# Editing a minibinder against a Micromonospora serine protease

Target, a serine protease from Micromonospora: MRDGFADRTNDEFLQEVLSKVNELRARHGSSLLTLDPELVEYSKSRASFMAEKDNLTHEGLRSGTGENGSWAGASTGATAGSGIAAVDSWYSEISNYDFATGKAIDSTKAIGHFTALVWKNTTKLGVGRVAGQGTKWWETYIVANFSPPGNMGGQYVMNVVPAS

Starting binder: EILELTETGGVRRATFPIRDEDGKVVIAAIIEVSRDENGKPVLAARVNYNADYNDDIDPSELKERAEAFAQ

Modelled complex:
Amino acid sequence: MRDGFADRTNDEFLQEVLSKVNELRARHGSSLLTLDPELVEYSKSRASFMAEKDNLTHEGLRSGTGENGSWAGASTGATAGSGIAAVDSWYSEISNYDFATGKAIDSTKAIGHFTALVWKNTTKLGVGRVAGQGTKWWETYIVANFSPPGNMGGQYVMNVVPAS
Amino acid sequence: EILELTETGGVRRATFPIRDEDGKVVIAAIIEVSRDENGKPVLAARVNYNADYNDDIDPSELKERAEAFAQ
Repeated sequence: MRDGFADRTNDEFLQEVLSKVNELRARHGSSLLTLDPELVEYSKSRASFMAEKDNLTHEGLRSGTGENGSWAGASTGATAGSGIAAVDSWYSEISNYDFATGKAIDSTKAIGHFTALVWKNTTKLGVGRVAGQGTKWWETYIVANFSPPGNMGGQYVMNVVPAS
Repeated sequence: EILELTETGGVRRATFPIRDEDGKVVIAAIIEVSRDENGKPVLAARVNYNADYNDDIDPSELKERAEAFAQ
């Protein structure tokens, strides 16, 4: 099942993701990220590992690196899933984020994908994409890695500023 | 169990909780169903993950829920 997942990380994907992430970061007064070639290769390896495992997992994540992942499936087609769609999905958690407290408005809903995207102290981005045919689904795994890591306890308010 | 159900432009969209071993909601997963020209279901699904917030997530439960939702 998991051997058929090919690397789908191309220059167009990298530029689309970087541009979208930096558009969102600029709204929040955060510095633009730069693609780090080593971190890109790392993100590719993480996406491949998650696809091989058939699991979204932080197993084996190296220290000092933040990570957002996305699994997307489609019952038809063979087109690798959109990096922009993954970023938009992570960013959508902004509606549940309380900037004054640095906490979720509804504690049963996530905020950590959004906060990782816009974290002020993060400077480098890696992102990788694999896709392939699973048992019943055409599946896409997208992994973004952030360095330095965000989502550090006690640092949310200073690192995550409201959009302008 | 469905946290949110919408339909727009012929696409039914449901948001489902993914729960840990203790039953706590750790993430919401999204499933969309539309139909092709012959009425056959077309499924799309997405699960998001952040290493600092989420335990390991096996997409197989989502795949099963999507198939059930599509009927």

All structures and outcomes here are computed predictions, and no binding has been measured.

## Round 1: N54L

What happens when leucine replaces a loop asparagine in the binder?

Result: Predicted affinity decreases, and the parent sequence, the best so far, stays. Binder N54 hydrogen-bonds to target H113, which a leucine side chain cannot do. That loss may matter in these surroundings, but the variant has no reliable pose to confirm it.

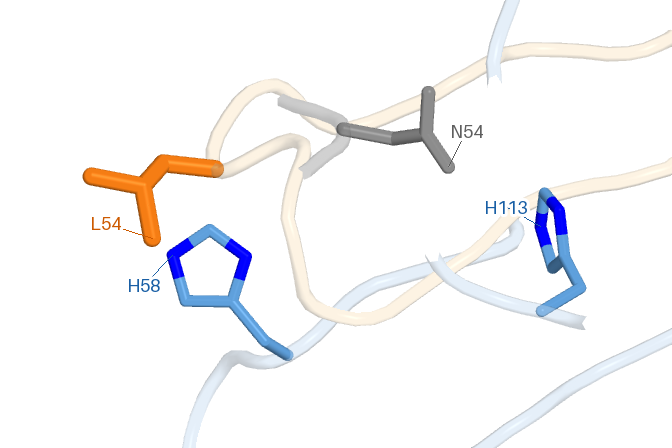
N54L laid onto the parent's pose, with the old side chain gray, the new one orange, and target H58 and H113 blue. Throughout, dashed lines are the polar contacts of just the one model drawn; the text goes by what most predictions agree on, which may be fewer bonds.

## Round 2: A44S+N50S+K63R

How do two serines in strand 4 and an arginine in the helix fare?

Result: The variant comes out behind in the prediction and is dropped. In the parent, A44 grazes the target, N50 hydrogen-bonds to target E67, N68, G112 and N151, and K63 forms salt bridges with target D54 and E139. Serine may be too short to replace N50, though the new pose is uncertain and no edit is isolated.

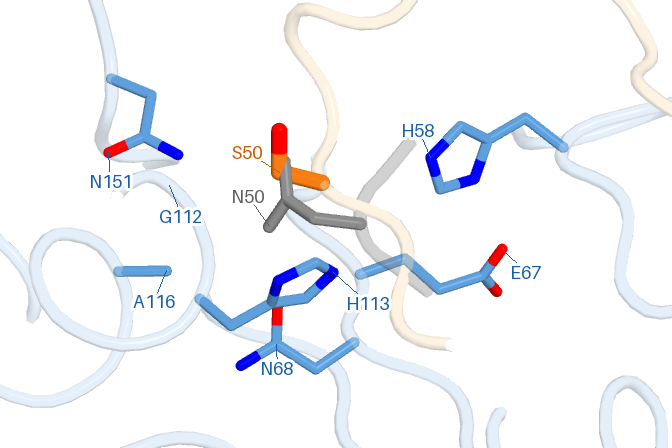
N50S among target E67, N68, G112, H113 and N151.

## Round 3: Y53I+N54L+K63R

What do two aliphatic loop residues do alongside arginine in the helix?

Result: Predicted affinity increases greatly, and this becomes the parent sequence. Binder Y53 rests against target I111 and G112, whereas I53 only brushes target H58 and H113. L54 gives up the hydrogen bond to target H113. R63 keeps lysine's salt bridges to target D54 and E139 and its packing against target W71 and W137. Nearby, binder D52 and D56 gain hydrogen bonds to target N151 and N55, respectively, while binder Y49 and N50 shed some contacts.

The loop may settle more favorably as a whole. N54L loses on its own, so context appears to matter, but no single edit can take the credit.

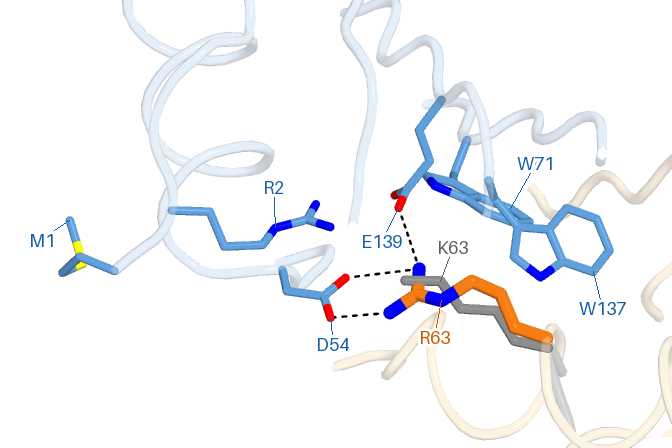
K63R with target R2, D54, W71, W137 and E139.

## Round 4: I27G

What follows from removing a side chain in strand 3?

Result: The predicted loss is large, so I27 stays. It makes only glancing contact with target E93, A110 and H113, yet the glycine variant cannot be placed reliably. Isoleucine favors strands and glycine loosens them, so the cost may lie in the binder's own fold.

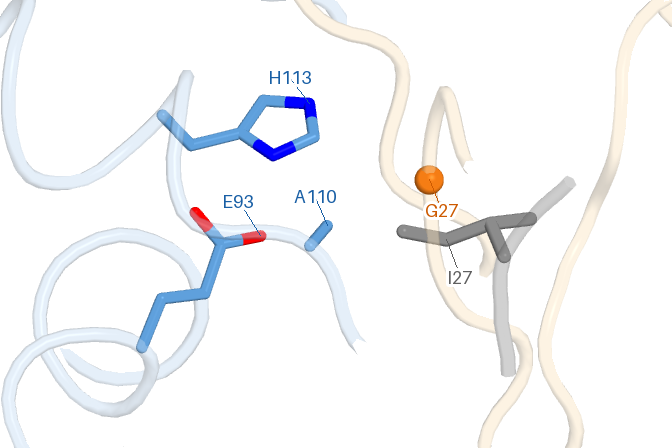
I27G near target E93, A110 and H113.

## Round 5: Y49I

How does isoleucine compare with tyrosine in strand 4?

Result: It is far inferior by the score and is not kept. Binder Y49 lies against target L56, T57, H58 and G69 and hydrogen-bonds to the H58 backbone. I49 retains the bonds made by its own backbone but loses that side-chain bond and the T57 contact. Binder D56 also loses hydrogen bonds to target N55 and T57. Tyrosine's reach and hydroxyl probably help organize this patch.

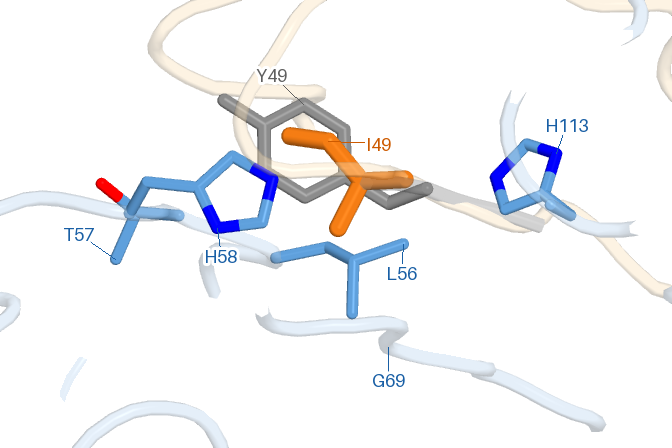
Y49I with target L56, T57, H58, G69 and H113.

## Round 6: I53K

What does a positive charge do at loop position 53?

Result: Predicted affinity is much lower, and I53 remains. Its light touch on target H58 and H113 gives way to a lysine with no lasting contact. Binder D56 stops packing against target N55 and T57, and binder E67 loses its bond to target W137, although contacts appear elsewhere. Lysine may unsettle the loop, but the contacts only partly explain the loss.

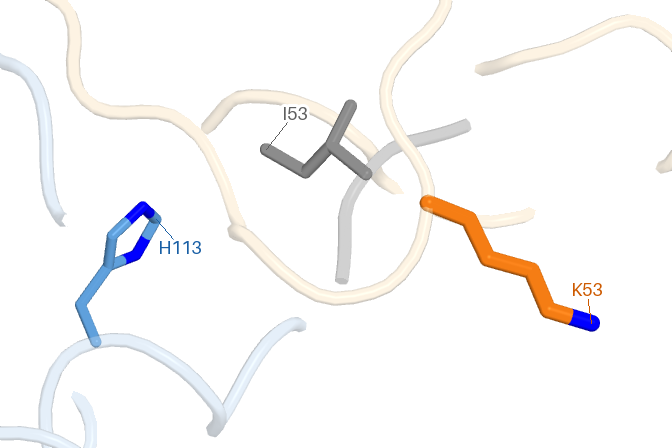
I53K beside target H113.

## Round 7: P41K+A44R+A66S

How does the binder respond to two basic residues in strand 4 and a serine in the helix?

Result: It comes out far behind in the prediction, and the parent sequence stands. Binder P41 skims target S75, A44 skims target G73, A74 and W137, and A66 sits against that tryptophan. Arginine may crowd the site, and serine may suit the ring less well, but without a trustworthy pose these remain guesses.

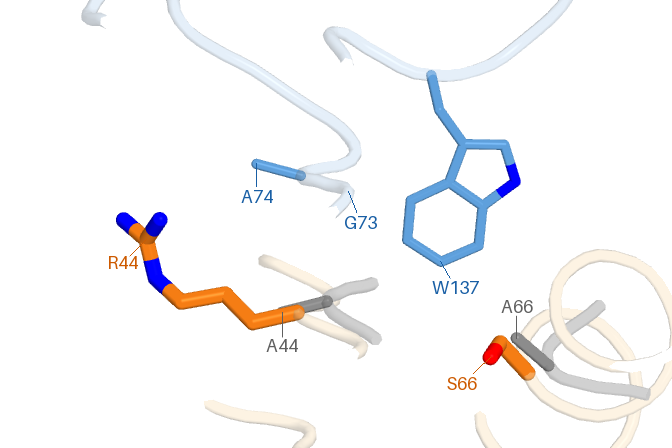
A44R+A66S around target G73, A74 and W137.

## Round 8: V47I+N50S+P59L

What comes of resizing two strand 4 residues and replacing the helix proline?

Result: Predicted affinity decreases sharply, and all three edits are discarded. In the parent, V47 and P59 both touch target W71, while N50 hydrogen-bonds to the backbone of target G112. The variant's placement is uncertain. N50S appears in a losing set again, but extra bulk around W71 could equally be responsible.

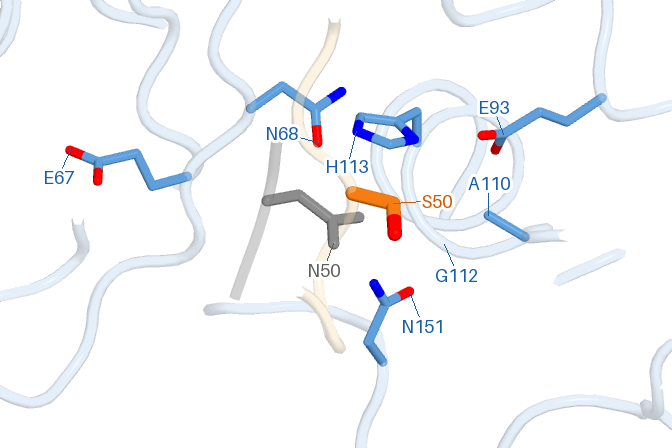
N50S laid onto the parent's pose, with target E67, N68, G112, H113 and N151.

## Round 9: A44I

What is the effect of a bulkier hydrophobic residue at position 44 in strand 4?

Result: A large predicted loss leaves A44 in place. Like alanine, isoleucine only grazes target G73 and W137, and binder N48 and Y49 even gain contacts. The contacts do not explain this outcome; crowding within the binder is one possibility.

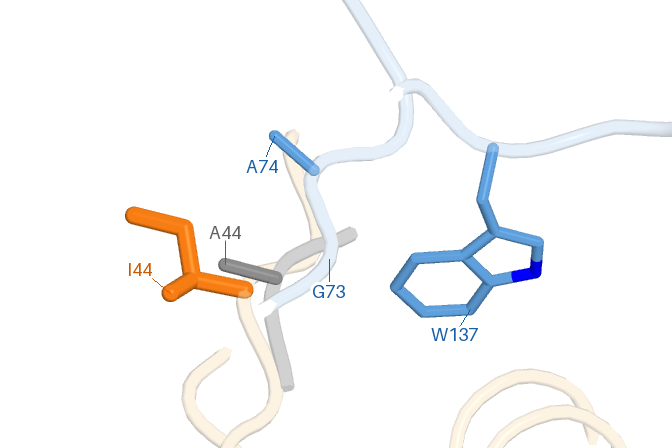
A44I near target G73, A74 and W137.

## Round 10: E67A

What happens when a helix glutamate is trimmed to alanine?

Result: Predicted affinity is far lower, so binder E67 is retained. It hydrogen-bonds to target W137, and alanine's methyl group cannot. That bond may help hold the helix against the target, although the variant yields no dependable pose.

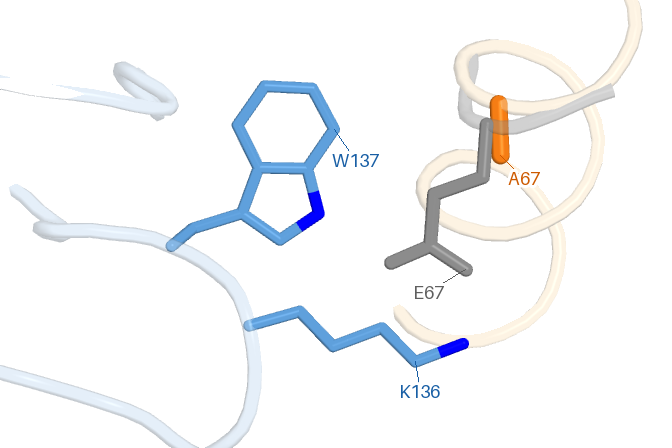
Binder E67A with target K136 and W137.

## Round 11: R46K

How does exchanging one basic residue for another in strand 4 turn out?

Result: The variant comes out ahead in the prediction and becomes the parent sequence. Binder R46 only brushes target S70, W71, A72, A85 and S89, whereas K46 settles against A72. Lysine keeps the charge with a smaller end group, which may fit more easily beside the target strand.

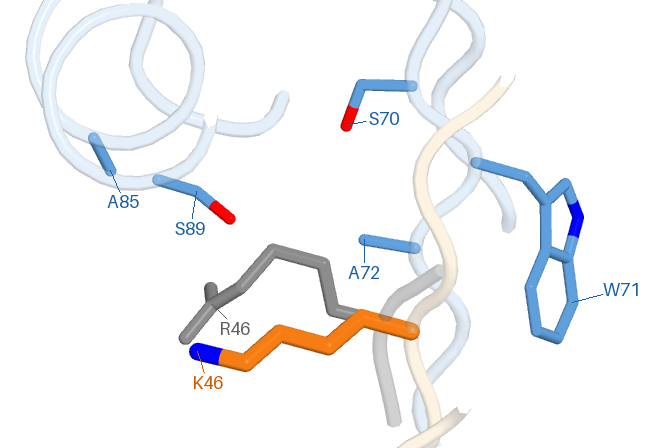
R46K with target S70, W71, A72, A85 and S89.

## Round 12: L43I+P59V+S60A

What do an isoleucine in strand 4 and two edits early in the helix produce?

Result: The set is inferior by the score and is dropped. Binder I43 keeps leucine's contacts with target S75 and W137, and position 60 still barely reaches target D54. V59 preserves proline's packing against target D54, N55 and W71 and adds a backbone hydrogen bond to D54. Nothing in these contacts accounts for the loss.

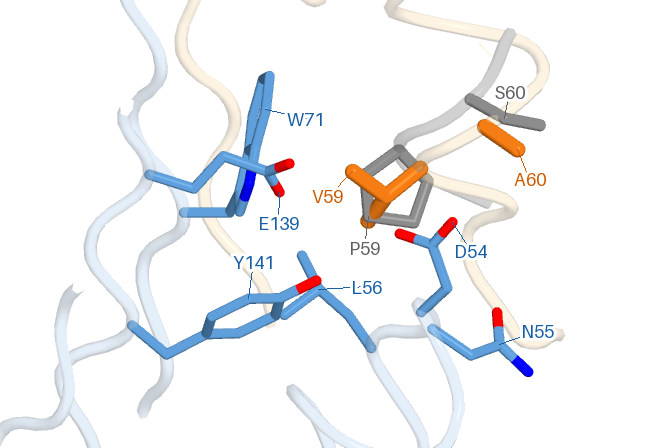
P59V+S60A near target D54, N55, W71 and Y141.

## Round 13: Y49D+I53N+P59Y

How do aspartate in strand 4, asparagine in the loop and tyrosine in the helix perform together?

Result: Predicted affinity decreases steeply, leaving the parent sequence unchanged. No clear pose emerges. Aspartate probably cannot cover target L56, T57 and H58 as binder Y49 does, and tyrosine may overfill the site of binder P59 beside target W71. The lightly touching I53 also turns polar, so the causes cannot be separated.

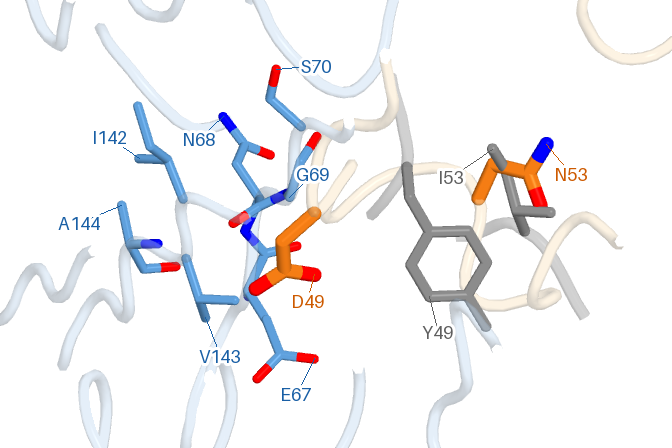
Y49D+I53N laid onto the parent's pose, with target E67, N68, G69 and S70.

## Round 14: V47T

What changes when a strand 4 valine becomes the similarly shaped threonine?

Result: The variant is far inferior by the score, and V47 stays. Valine pairs its backbone with target W71 and also packs against that residue. Threonine swaps a methyl for a hydroxyl, and the modelled pose becomes unreliable, suggesting that this spot prefers a nonpolar side chain.

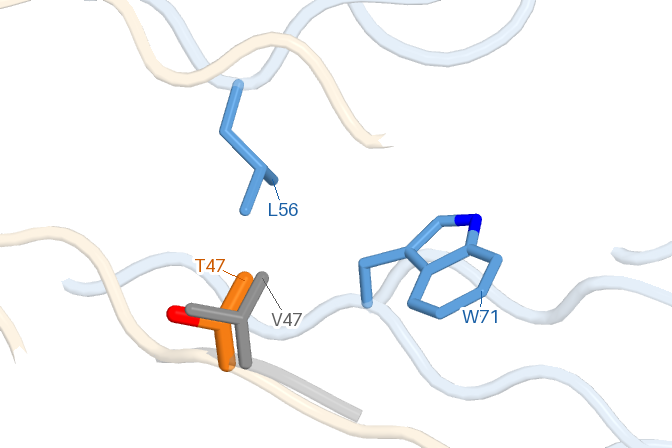
V47T with target L56 and W71.

## Round 15: V47K+N50Q+I57V

Where do two longer side chains in strand 4 and a shorter one in the loop leave the design?

Result: It comes out far behind in the prediction and is set aside. Lysine brings charge to where binder V47 meets target W71, glutamine may overshoot the bond from binder N50 to target G112, and valine trims the residue resting on target L56. The pose is unresolved, and although round 14 makes V47K a suspect, any of them could contribute.

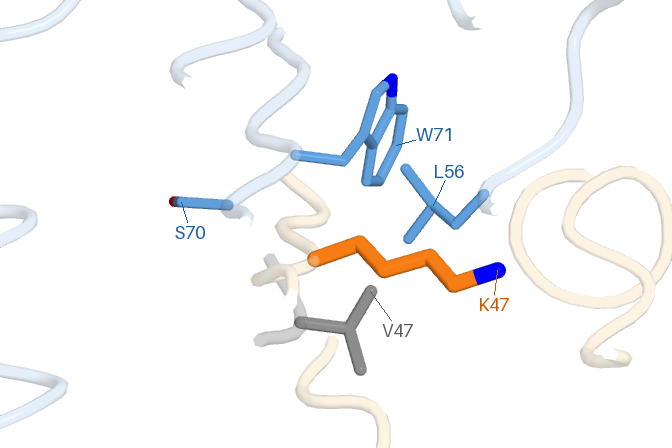
V47K laid onto the parent's pose, with target L56, S70 and W71.

## Round 16: D55V

What does replacing a loop aspartate with valine do?

Result: Predicted affinity is higher, and D55V joins the parent sequence. Binder D55 has no persistent target contact, and V55 only just reaches target L56, so direct contact explains little. Removing a charge from an acidic loop, or restricting its motion, may help.

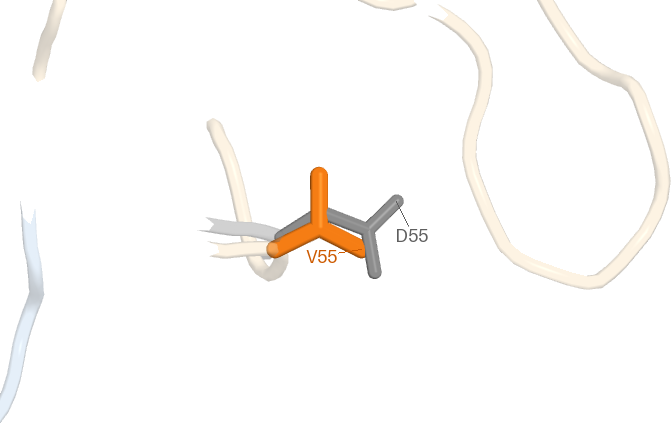
D55V, with no target residue close enough to be drawn.

## Round 17: A51Q+L54Q+A66L

How do two loop glutamines and a helix leucine affect the prediction?

Result: They bring a large predicted loss and are not carried forward. Binder Q51 keeps alanine's backbone bonds and adds contacts with target G66 and E67, while Q54 loses leucine's faint touch on target H58. L66 loses alanine's packing against target W137, and binder A45 and E67 lose their packing and hydrogen bond there too. Disruption around W137 is a plausible cause, though no edit is isolated.

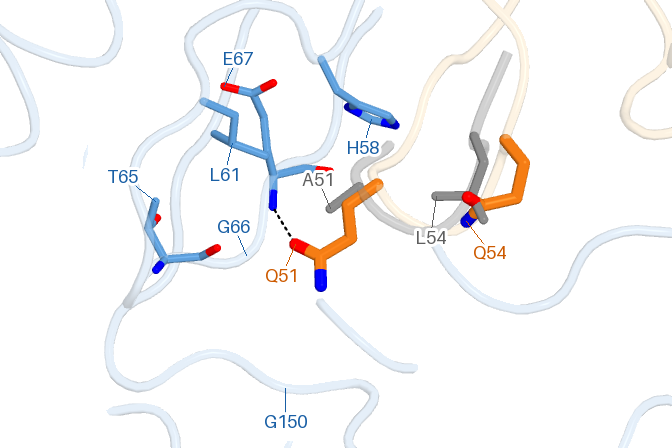
A51Q+L54Q near target H58, L61, G66 and E67.

## Round 18: P59V

How does valine fare in place of the helix proline when it is the only edit?

Result: Predicted affinity is lower, and P59 stays. Valine keeps the packing against target D54, N55 and W71, adding a backbone bond to D54 and contact with target Y141. These gains do not explain the decrease. Proline may steady the start of the helix, which would fit every replacement tried here.

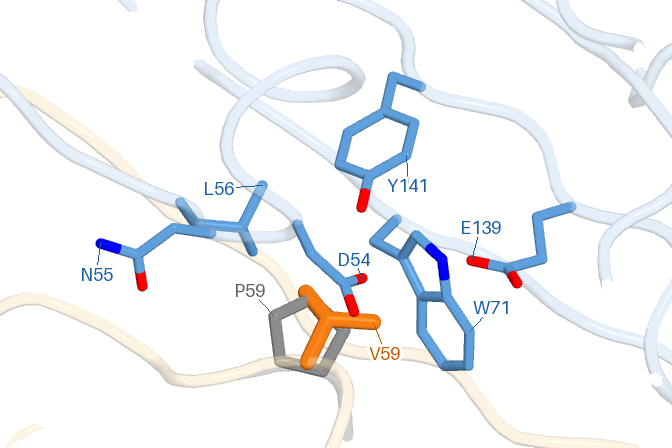
P59V with target D54, N55, W71 and Y141.

## The resulting design

The best design carries R46K+Y53I+N54L+D55V+K63R. It is far superior to the start by the score, and its interface is predicted with confidence.

Final binder: EILELTETGGVRRATFPIRDEDGKVVIAAIIEVSRDENGKPVLAAKVNYNADILVDIDPSELRERAEAFAQ

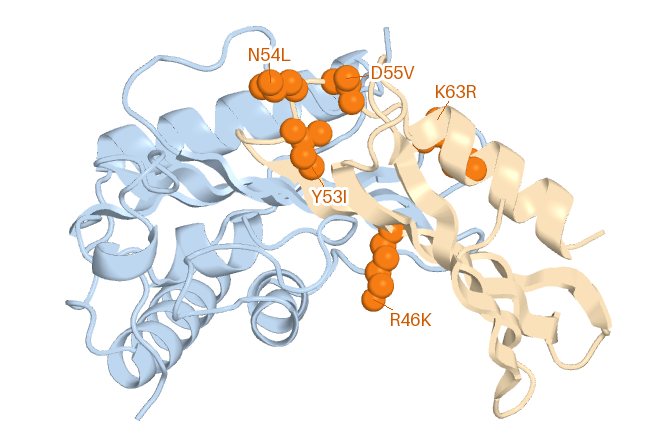
The whole final complex, with the target pale blue, the binder pale orange and side chains that differ from the start as orange spheres.

## What this target wants from a binder

The predictions favor a binder strand whose positions 43, 45, 47 and 49 pair backbones with target S75, G73, W71 and G69. Along it, they prefer a small alanine at 44, lysine over arginine at 46, nonpolar valine at 47, and tyrosine at 49 to reach target L56, T57 and H58. Binder N48 and N50 supply hydrogen bonds to target S89, W90 and G112, though neither is tested alone.

In the helix, the favored arrangement covers target W71 with binder P59, L62 and R63, and meets target W137 with a compact A66 and a hydrogen-bonding E67. A basic residue at 63 pairs with target D54 and E139. In the loop, binder D52 and D56 make polar contacts, while the predictions favor aliphatic residues at 53 to 55 in combination, despite their sparse contact with the target.

The predictions argue against glycine at binder position 27, bulk at 44, polarity at 47, lysine at 53, and replacing binder Y49, P59 or E67. Extra contacts alone are a poor guide, since several variants gain them while predicted affinity falls.